Researcher: An aspartate sits in a loop between helices on our target, the C-terminal domain of a bacterial FliG protein, and a nanobody binder is modelled against it.

Target: NTAIQEILKRADKKALTLALKGADDELKEKFFSNMSKRGVEAMKEEMEFMGPVKLKDVEKAQHEIVEIVRELDSE

Starting nanobody: QVQLVESGGGLVQAGGSLRLSCAASGRTFSTYVMAWFRQAPGKEREFVAAVLSRRITLYADSVKGRFTISRDNAKNTVFLQMNSLKPEDTAVYYCAAGRSILRASVEDEYDYWGQGTQVTVSS

Here is the predicted structure of the unmutated complex.
Amino acid sequence: NTAIQEILKRADKKALTLALKGADDELKEKFFSNMSKRGVEAMKEEMEFMGPVKLKDVEKAQHEIVEIVRELDSE
Amino acid sequence: QVQLVESGGGLVQAGGSLRLSCAASGRTFSTYVMAWFRQAPGKEREFVAAVLSRRITLYADSVKGRFTISRDNAKNTVFLQMNSLKPEDTAVYYCAAGRSILRASVEDEYDYWGQGTQVTVSS
Repeated sequence: NTAIQEILKRADKKALTLALKGADDELKEKFFSNMSKRGVEAMKEEMEFMGPVKLKDVEKAQHEIVEIVRELDSE
Repeated sequence: QVQLVESGGGLVQAGGSLRLSCAASGRTFSTYVMAWFRQAPGKEREFVAAVLSRRITLYADSVKGRFTISRDNAKNTVFLQMNSLKPEDTAVYYCAAGRSILRASVEDEYDYWGQGTQVTVSS
């Protein structure tokens, strides 16, 4: 939970939303459980509003999140 | 090349506990997402748990609260502590290594697999 909260603090919110769109449902729930109900609802609405997205953009966003995870491991 | 060897399986009464180990050989163990999957007779292999990073773990709903995955990078070993075991946990348990943090529950994202260890939970 602490690591998830730190990712939430560091990540660009648009990038996180895009990365999670392609992520495991279980992982999405782990992020959602560390957010306010209002924040979760806003993110789910943004995911729905985005509609079809380019694979390249999803991959770029996912790379940004993975880099934050790697940074946290090295601290 | 990474080789994975599971151990710790066996026969246990319902309500009991077992601890599975997965010894990894090869380079760069610390950079892999490590996971446990299981396959019961007549069923498809299903995700159990994963260690995405040193600080992030993921669990299937069916085992959440009963199972704990952990890793020891110094020993190149992943553990699965299984408590409050039920007959429906009976399966061959497989250790797997892959690189996908965001799709860790997807078996196709895993490059290396162990041979499996049998866990049998009697009623």

How do they meet?

Modeller: All structures and outcomes here are unverified model predictions, not measurements. Numbering runs sequentially along each chain, without an antibody scheme. That aspartate, target Asp24, hydrogen-bonds to the binder's CDR3 loop, while CDR2 lies across helices bearing target Ala3, Lys30, Val69 and Asp73. Each trial mutates the reference, meaning the best binder so far.

Researcher: Would glycine in place of Ser53, with valine in place of Ile101, be expected to raise or lower binding?

Modeller: Lower it, most likely. CDR2 position 53 only grazes target Val69 and Asp73 either way. In CDR3, Ile101 rests on target Val66 and Val69, but the shorter valine reaches only Val66. Gains elsewhere, including a salt bridge from binder Lys64 to target Glu26, apparently don't compensate.

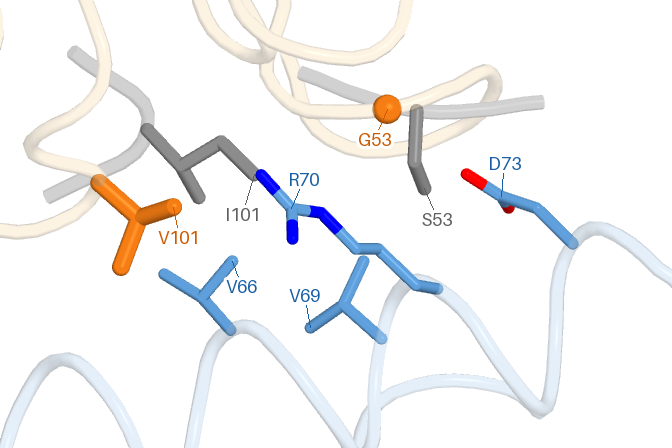
Valine in place of Ile101 and glycine in place of Ser53 near target Val66, Val69 and Asp73, with old side chains gray, new ones orange and target residues blue. Only one of the repeated predictions is pictured each time, with dashes for its possible hydrogen bonds; the description keeps to bonds found in a majority of the models.

Researcher: Can I order alanine in place of Ile56 without worrying about losing binding?

Modeller: No, predicted binding drops sharply, and no reliable pose emerges. This CDR2 isoleucine nestles against target Ala3, Ile4, Lys30 and Val69. Alanine's methyl group probably cannot fill that largely hydrophobic patch.

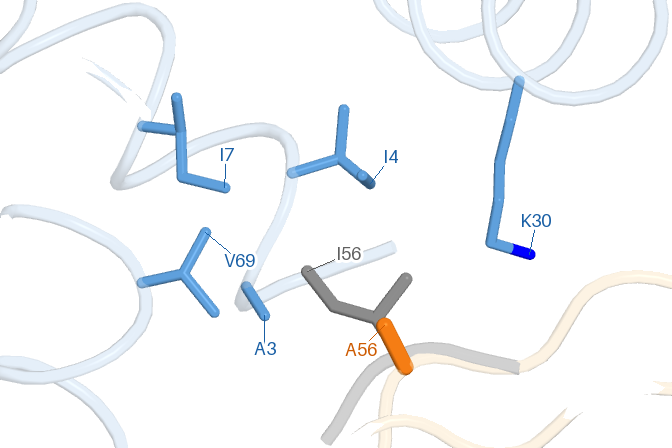
Alanine in place of Ile56, overlaid on the reference pose, near target Ala3, Ile4, Lys30 and Val69.

Researcher: Does leucine in place of Ile101, with tyrosine in place of Ser105, outperform the reference?

Modeller: No, it is predicted to underperform badly, with no dependable placement. Leucine changes the branching against target Val66 and Val69, and tyrosine puts a ring where a small CDR3 serine hydrogen-bonds to target Asp24. Either could be responsible.

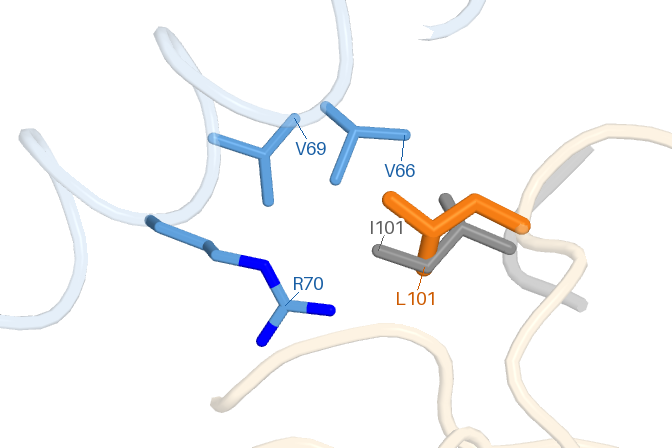
Leucine in place of Ile101 near target Val66, Val69 and Arg70.

Researcher: What's your verdict on threonine in place of Ser53: help, hindrance or neither?

Modeller: A predicted hindrance. Threonine presses on target Asp73, which serine only brushes, and binder Arg54 gains a salt bridge there. Binder Leu58 picks up target Lys30, but Ile56 loses it, so the extra methyl may nudge CDR2 out of register.

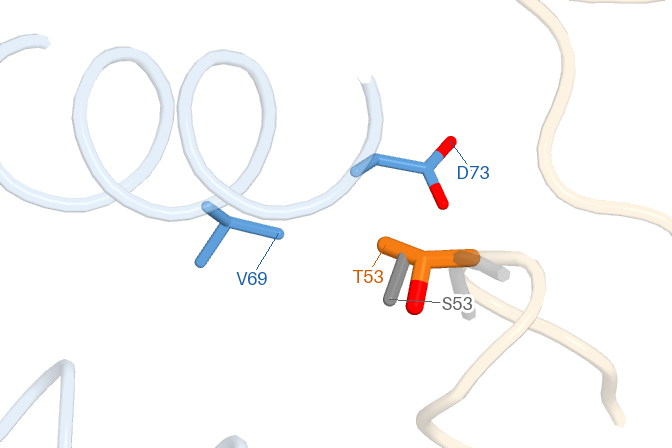
Threonine in place of Ser53 near target Val69 and Asp73.

Researcher: Where does asparagine in place of both Arg54 and Arg55 land relative to the reference?

Modeller: Far below it in the predictions, without a credible pose. In CDR2, Arg54 lies against target Asp73 and bonds to it through its backbone, while Arg55 touches target Ala3 and hydrogen-bonds to the backbone of Leu72 and Glu75. Asparagines lack the reach and positive charge that probably suit this acidic helix end.

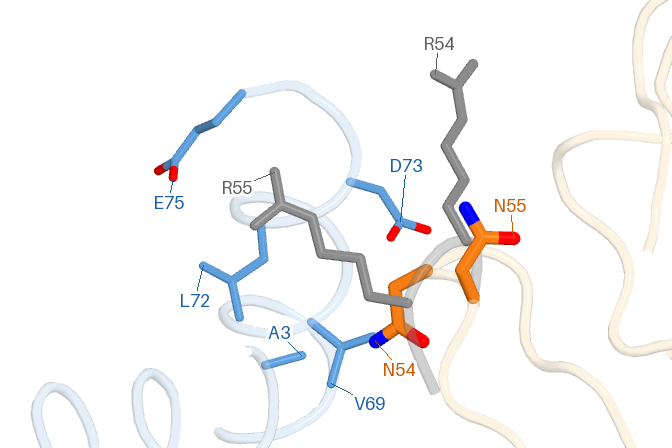
Asparagine in place of Arg54 and Arg55, overlaid on the reference pose, near target Ala3, Leu72, Asp73 and Glu75.

Researcher: I need something at least as good as the reference. Does lysine in place of Arg54, with methionine in place of Ile101, clear that bar?

Modeller: Yes, it is predicted to surpass it. Lysine keeps the charge and existing contacts, adding a hydrogen bond to the backbone of target Asp73. Flexible methionine still covers target Val66 and Val69, and binder Leu102 gains target Leu27. Neither mutation can claim the credit alone, and both enter the new reference.

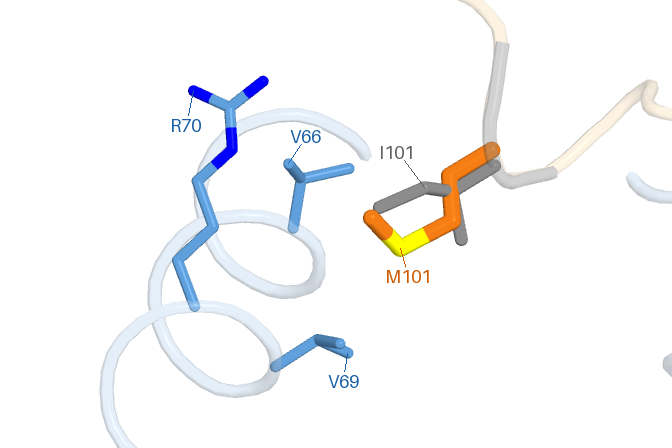
Methionine in place of Ile101 near target Val66, Val69 and Arg70.

Researcher: Should threonine in place of Ile56, with arginine in place of Ser105, raise or lower binding?

Modeller: Most likely lower it greatly, and the model finds no convincing pose. Threonine brings a smaller, polar group to the patch around target Ile4 and Val69. Arginine complements target Asp24 in charge but may not fit where serine does. Their effects can't be separated.

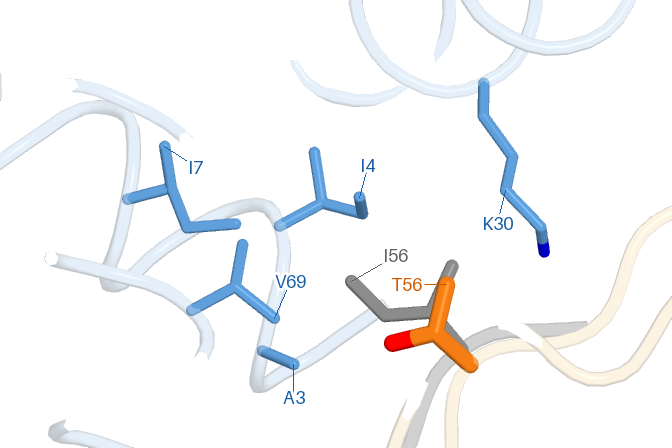
Threonine in place of Ile56, overlaid on the reference pose, near target Ala3, Ile4, Lys30 and Val69.

Researcher: Is methionine in place of Leu58, with isoleucine in place of Leu102, safe to order?

Modeller: No, binding likely drops. In CDR2, methionine retains target Glu26 and Leu27 but loses Lys30. In CDR3, isoleucine keeps target Leu27, Gln62 and the backbone bond with Asp24, and adds Ala23. Binder Ser105 also gains a bond to target Glu26, so the contacts don't clearly explain the decline.

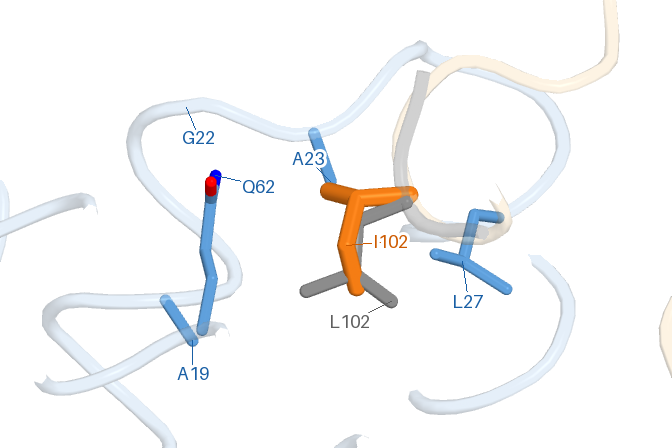
Isoleucine in place of Leu102 near target Ala23, Leu27 and Gln62.

Researcher: Is it fair to say glycine in place of Ser53, alone, outperforms the reference?

Modeller: No, it underperforms in the model. Both residues merely skim target Val69 and Asp73, but binder Ile56 loses Val69. Since threonine also costs Ile56 a contact, serine may be the size that holds CDR2 in shape.

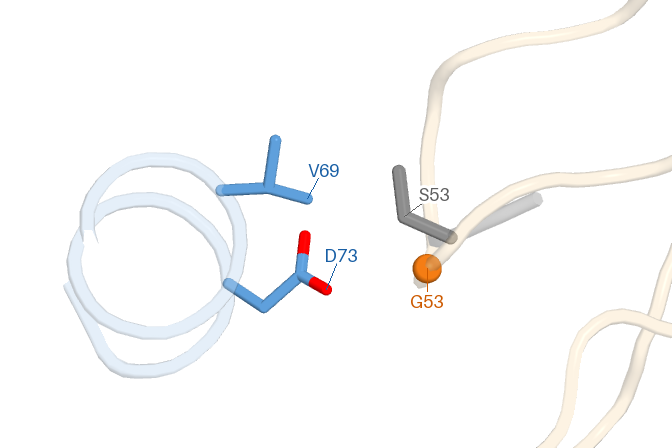
Glycine in place of Ser53 near target Val69 and Asp73.

Researcher: Is alanine in place of Arg103 a help, a hindrance or neither?

Modeller: A hindrance, as computed. This CDR3 arginine has only glancing contact with target Gly22 and Asp24, and alanine only with Asp24. That says little, though positive charge near the acidic loop may help from a distance.

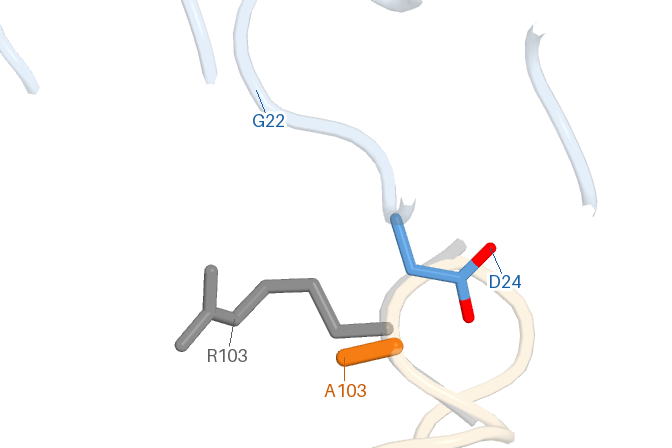
Alanine in place of Arg103 near target Gly22 and Asp24.

Researcher: Where does isoleucine in place of Arg103 land?

Modeller: Far below the reference, by prediction, with no trustworthy pose. Arginine's faint contacts can't account for that. Isoleucine also removes the charge, and its branching might additionally strain CDR3 beside target Asp24.

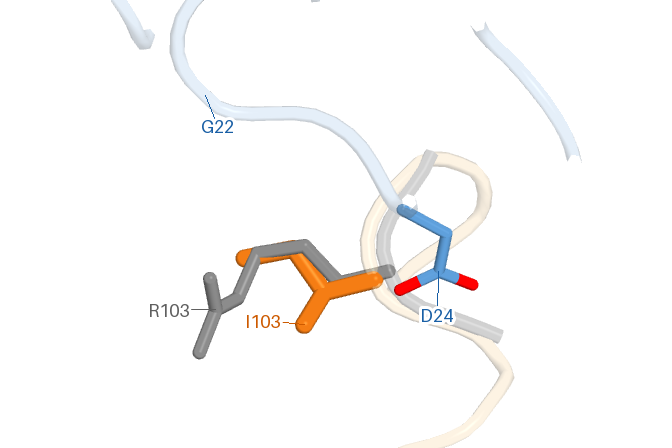
Isoleucine in place of Arg103 near target Gly22 and Asp24.

Researcher: Does aspartate in place of Ser53, with tyrosine in place of Val106, at least match the reference?

Modeller: No, it is predicted to fall far short, and its placement is uncertain. Aspartate could repel target Asp73, while tyrosine could crowd CDR3 where valine scarcely meets target Asp24. Neither explanation is isolated.

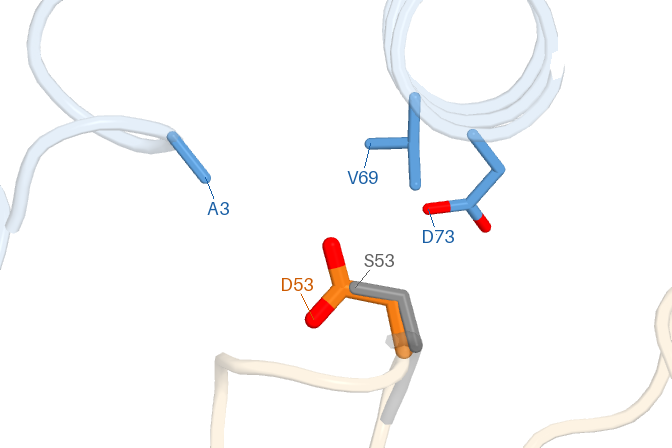
Aspartate in place of Ser53 near target Ala3, Val69 and Asp73.

Researcher: Would you expect phenylalanine in place of Leu102 to raise or lower binding?

Modeller: Raise it greatly, most likely. The ring keeps leucine's contacts with target Leu27 and Gln62 and the backbone bond with Asp24, and also reaches Ala19, Ala23 and Ile65. It appears to fill a hydrophobic pocket that leucine leaves partly empty. Binder Ser105 gains a bond to target Glu26, though Met101 loses target Val66. This becomes the reference.

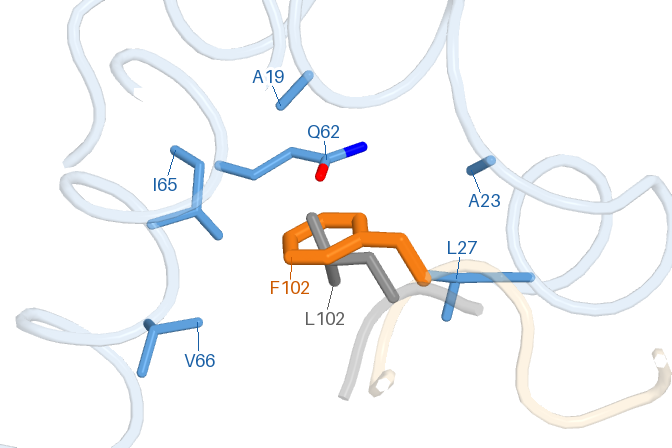
Phenylalanine in place of Leu102 near target Ala19, Ala23, Leu27, Gln62 and Ile65.

Researcher: Can I order isoleucine in place of Phe102, with aspartate in place of Arg103, without risking binding?

Modeller: No, expected binding falls steeply, and no pose is reliable. The ring leaves its pocket, and a negative charge arrives near target Asp24. Both plausibly contribute.

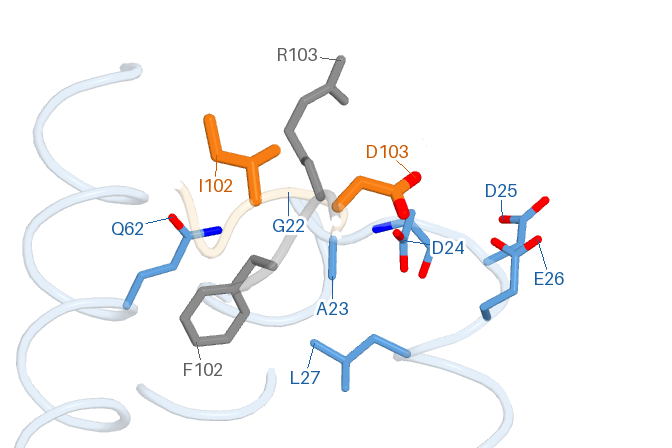
Isoleucine in place of Phe102 and aspartate in place of Arg103, overlaid on the reference pose, near target Asp24, Leu27 and Gln62.

Researcher: Does glutamine in place of Leu52, with threonine in place of Val106, beat the reference?

Modeller: No, it is predicted to do much worse. CDR2 position 52 trades a light touch on target Leu27 for light touches on Val66 and Val69. Threonine hydrogen-bonds to target Asp24, where valine has no steady contact. However, binder Lys54 loses its backbone bond to target Asp73, and Arg55 its bond to target Glu75, suggesting that CDR2 shifts.

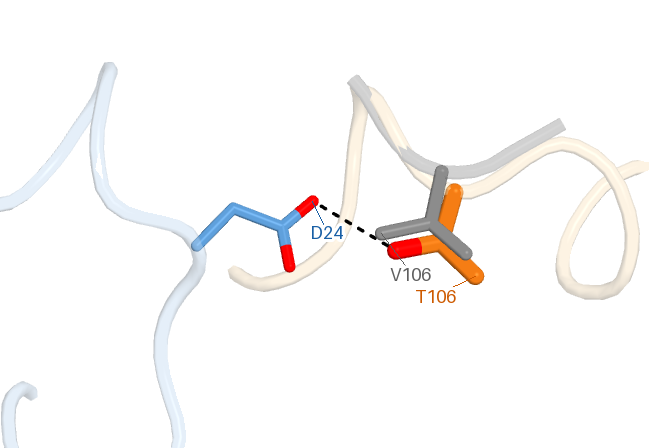
Threonine in place of Val106 near target Asp24.

Researcher: And your verdict on arginine in place of Leu58?

Modeller: A likely hindrance, despite new salt bridges to target Asp24 and Glu26. Leucine rests on target Glu26 and Lys30, arginine on Glu26 and Leu27. Binder Ile56 also loses target Val69, and Ser105 its bond to Glu26. Methionine gives up Lys30 too, so that contact may matter more than exposed charge pairs.

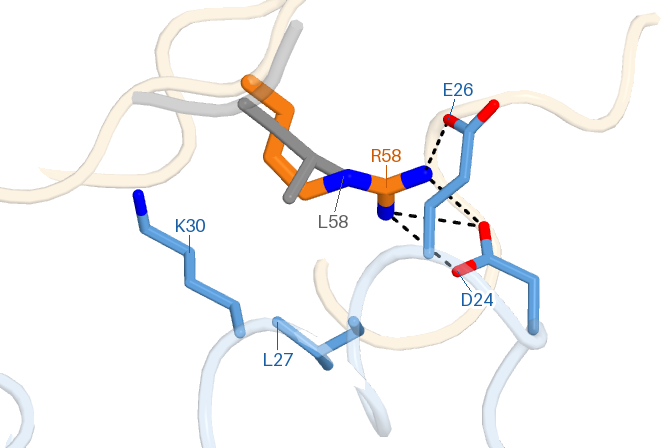
Arginine in place of Leu58 near target Asp24, Glu26, Leu27 and Lys30.

Researcher: Where does isoleucine in place of Phe102 land by itself?

Modeller: Far below the reference in the model. It keeps target Ala23, Leu27, Gln62 and the Asp24 backbone bond, but misses Ala19 and Ile65, as leucine does. Binder Met101 regains target Val66, which apparently cannot offset the underfilled pocket.

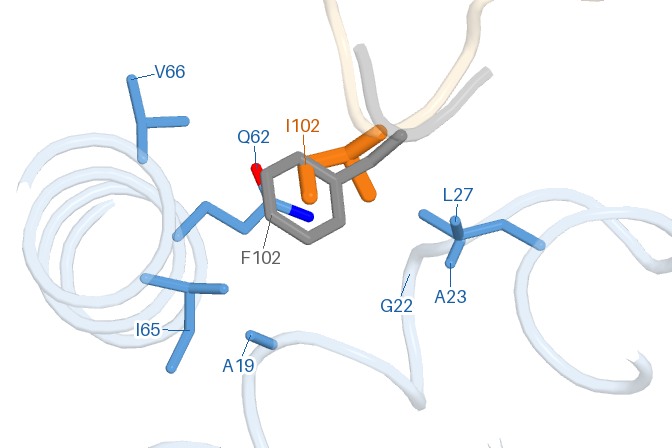
Isoleucine in place of Phe102 near target Ala19, Ala23, Leu27, Gln62 and Ile65.

Researcher: Does alanine in place of Ser105 clear the reference's bar?

Modeller: Yes, it is predicted to roughly match it, and the reference stays. The hydroxyl's bonds to target Asp24 and Glu26 disappear, but the backbone bond to Asp24 remains and the methyl rests on Glu26. The hydroxyl therefore seems dispensable.

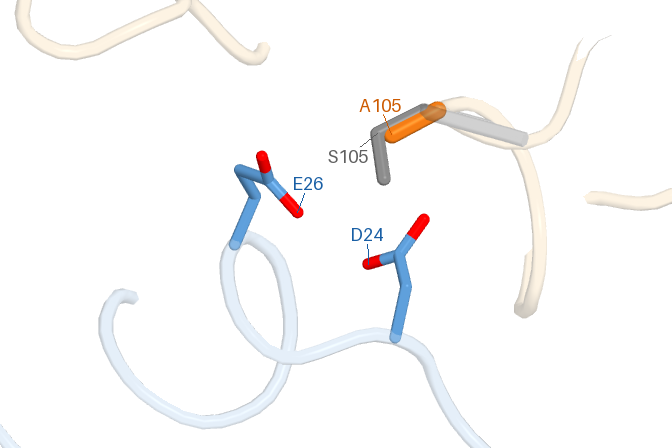
Alanine in place of Ser105 near target Asp24 and Glu26.

Researcher: Which design is best overall?

Modeller: The one with lysine in place of Arg54, methionine in place of Ile101 and phenylalanine in place of Leu102. It has a confidently modelled interface and is predicted to be far better than the start.

Final nanobody: QVQLVESGGGLVQAGGSLRLSCAASGRTFSTYVMAWFRQAPGKEREFVAAVLSKRITLYADSVKGRFTISRDNAKNTVFLQMNSLKPEDTAVYYCAAGRSMFRASVEDEYDYWGQGTQVTVSS

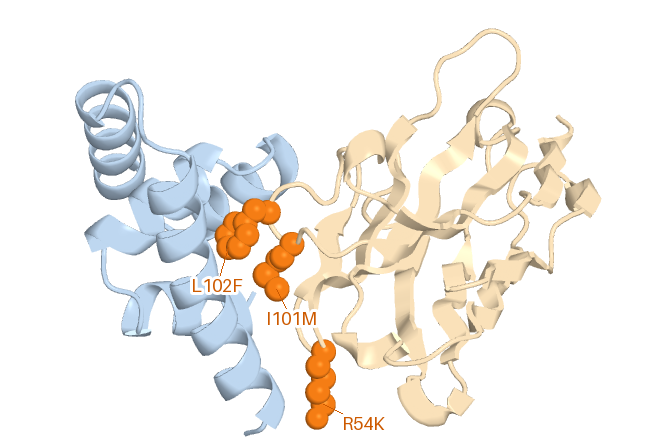
The final complex, with target pale blue, binder pale orange and side chains that differ from the start as orange spheres.

Researcher: So what does this target want from a binder?

Modeller: The predictions favor firm hydrophobic anchors: an aromatic ring at binder position 102 reaching target Ala19 and Ile65, and isoleucine at 56 against target Ile4 and Val69. Binder Met101 and Leu58 support these by covering target Val69 and Lys30 respectively. Long, positive side chains at binder 54 and 55 suit the helix end around target Asp73, while the backbone of binder 102, 104 and 105 holds target Asp24, with serine or alanine serving at 105.

They also favor keeping binder Ser53 and Arg103, however slight their contacts. Avoid shrinking either anchor, or adding polar contacts at the expense of existing ones. Bulky residues at binder 105 or 106 and acidic ones at 53 or 103 also look risky, though they appear only alongside other mutations.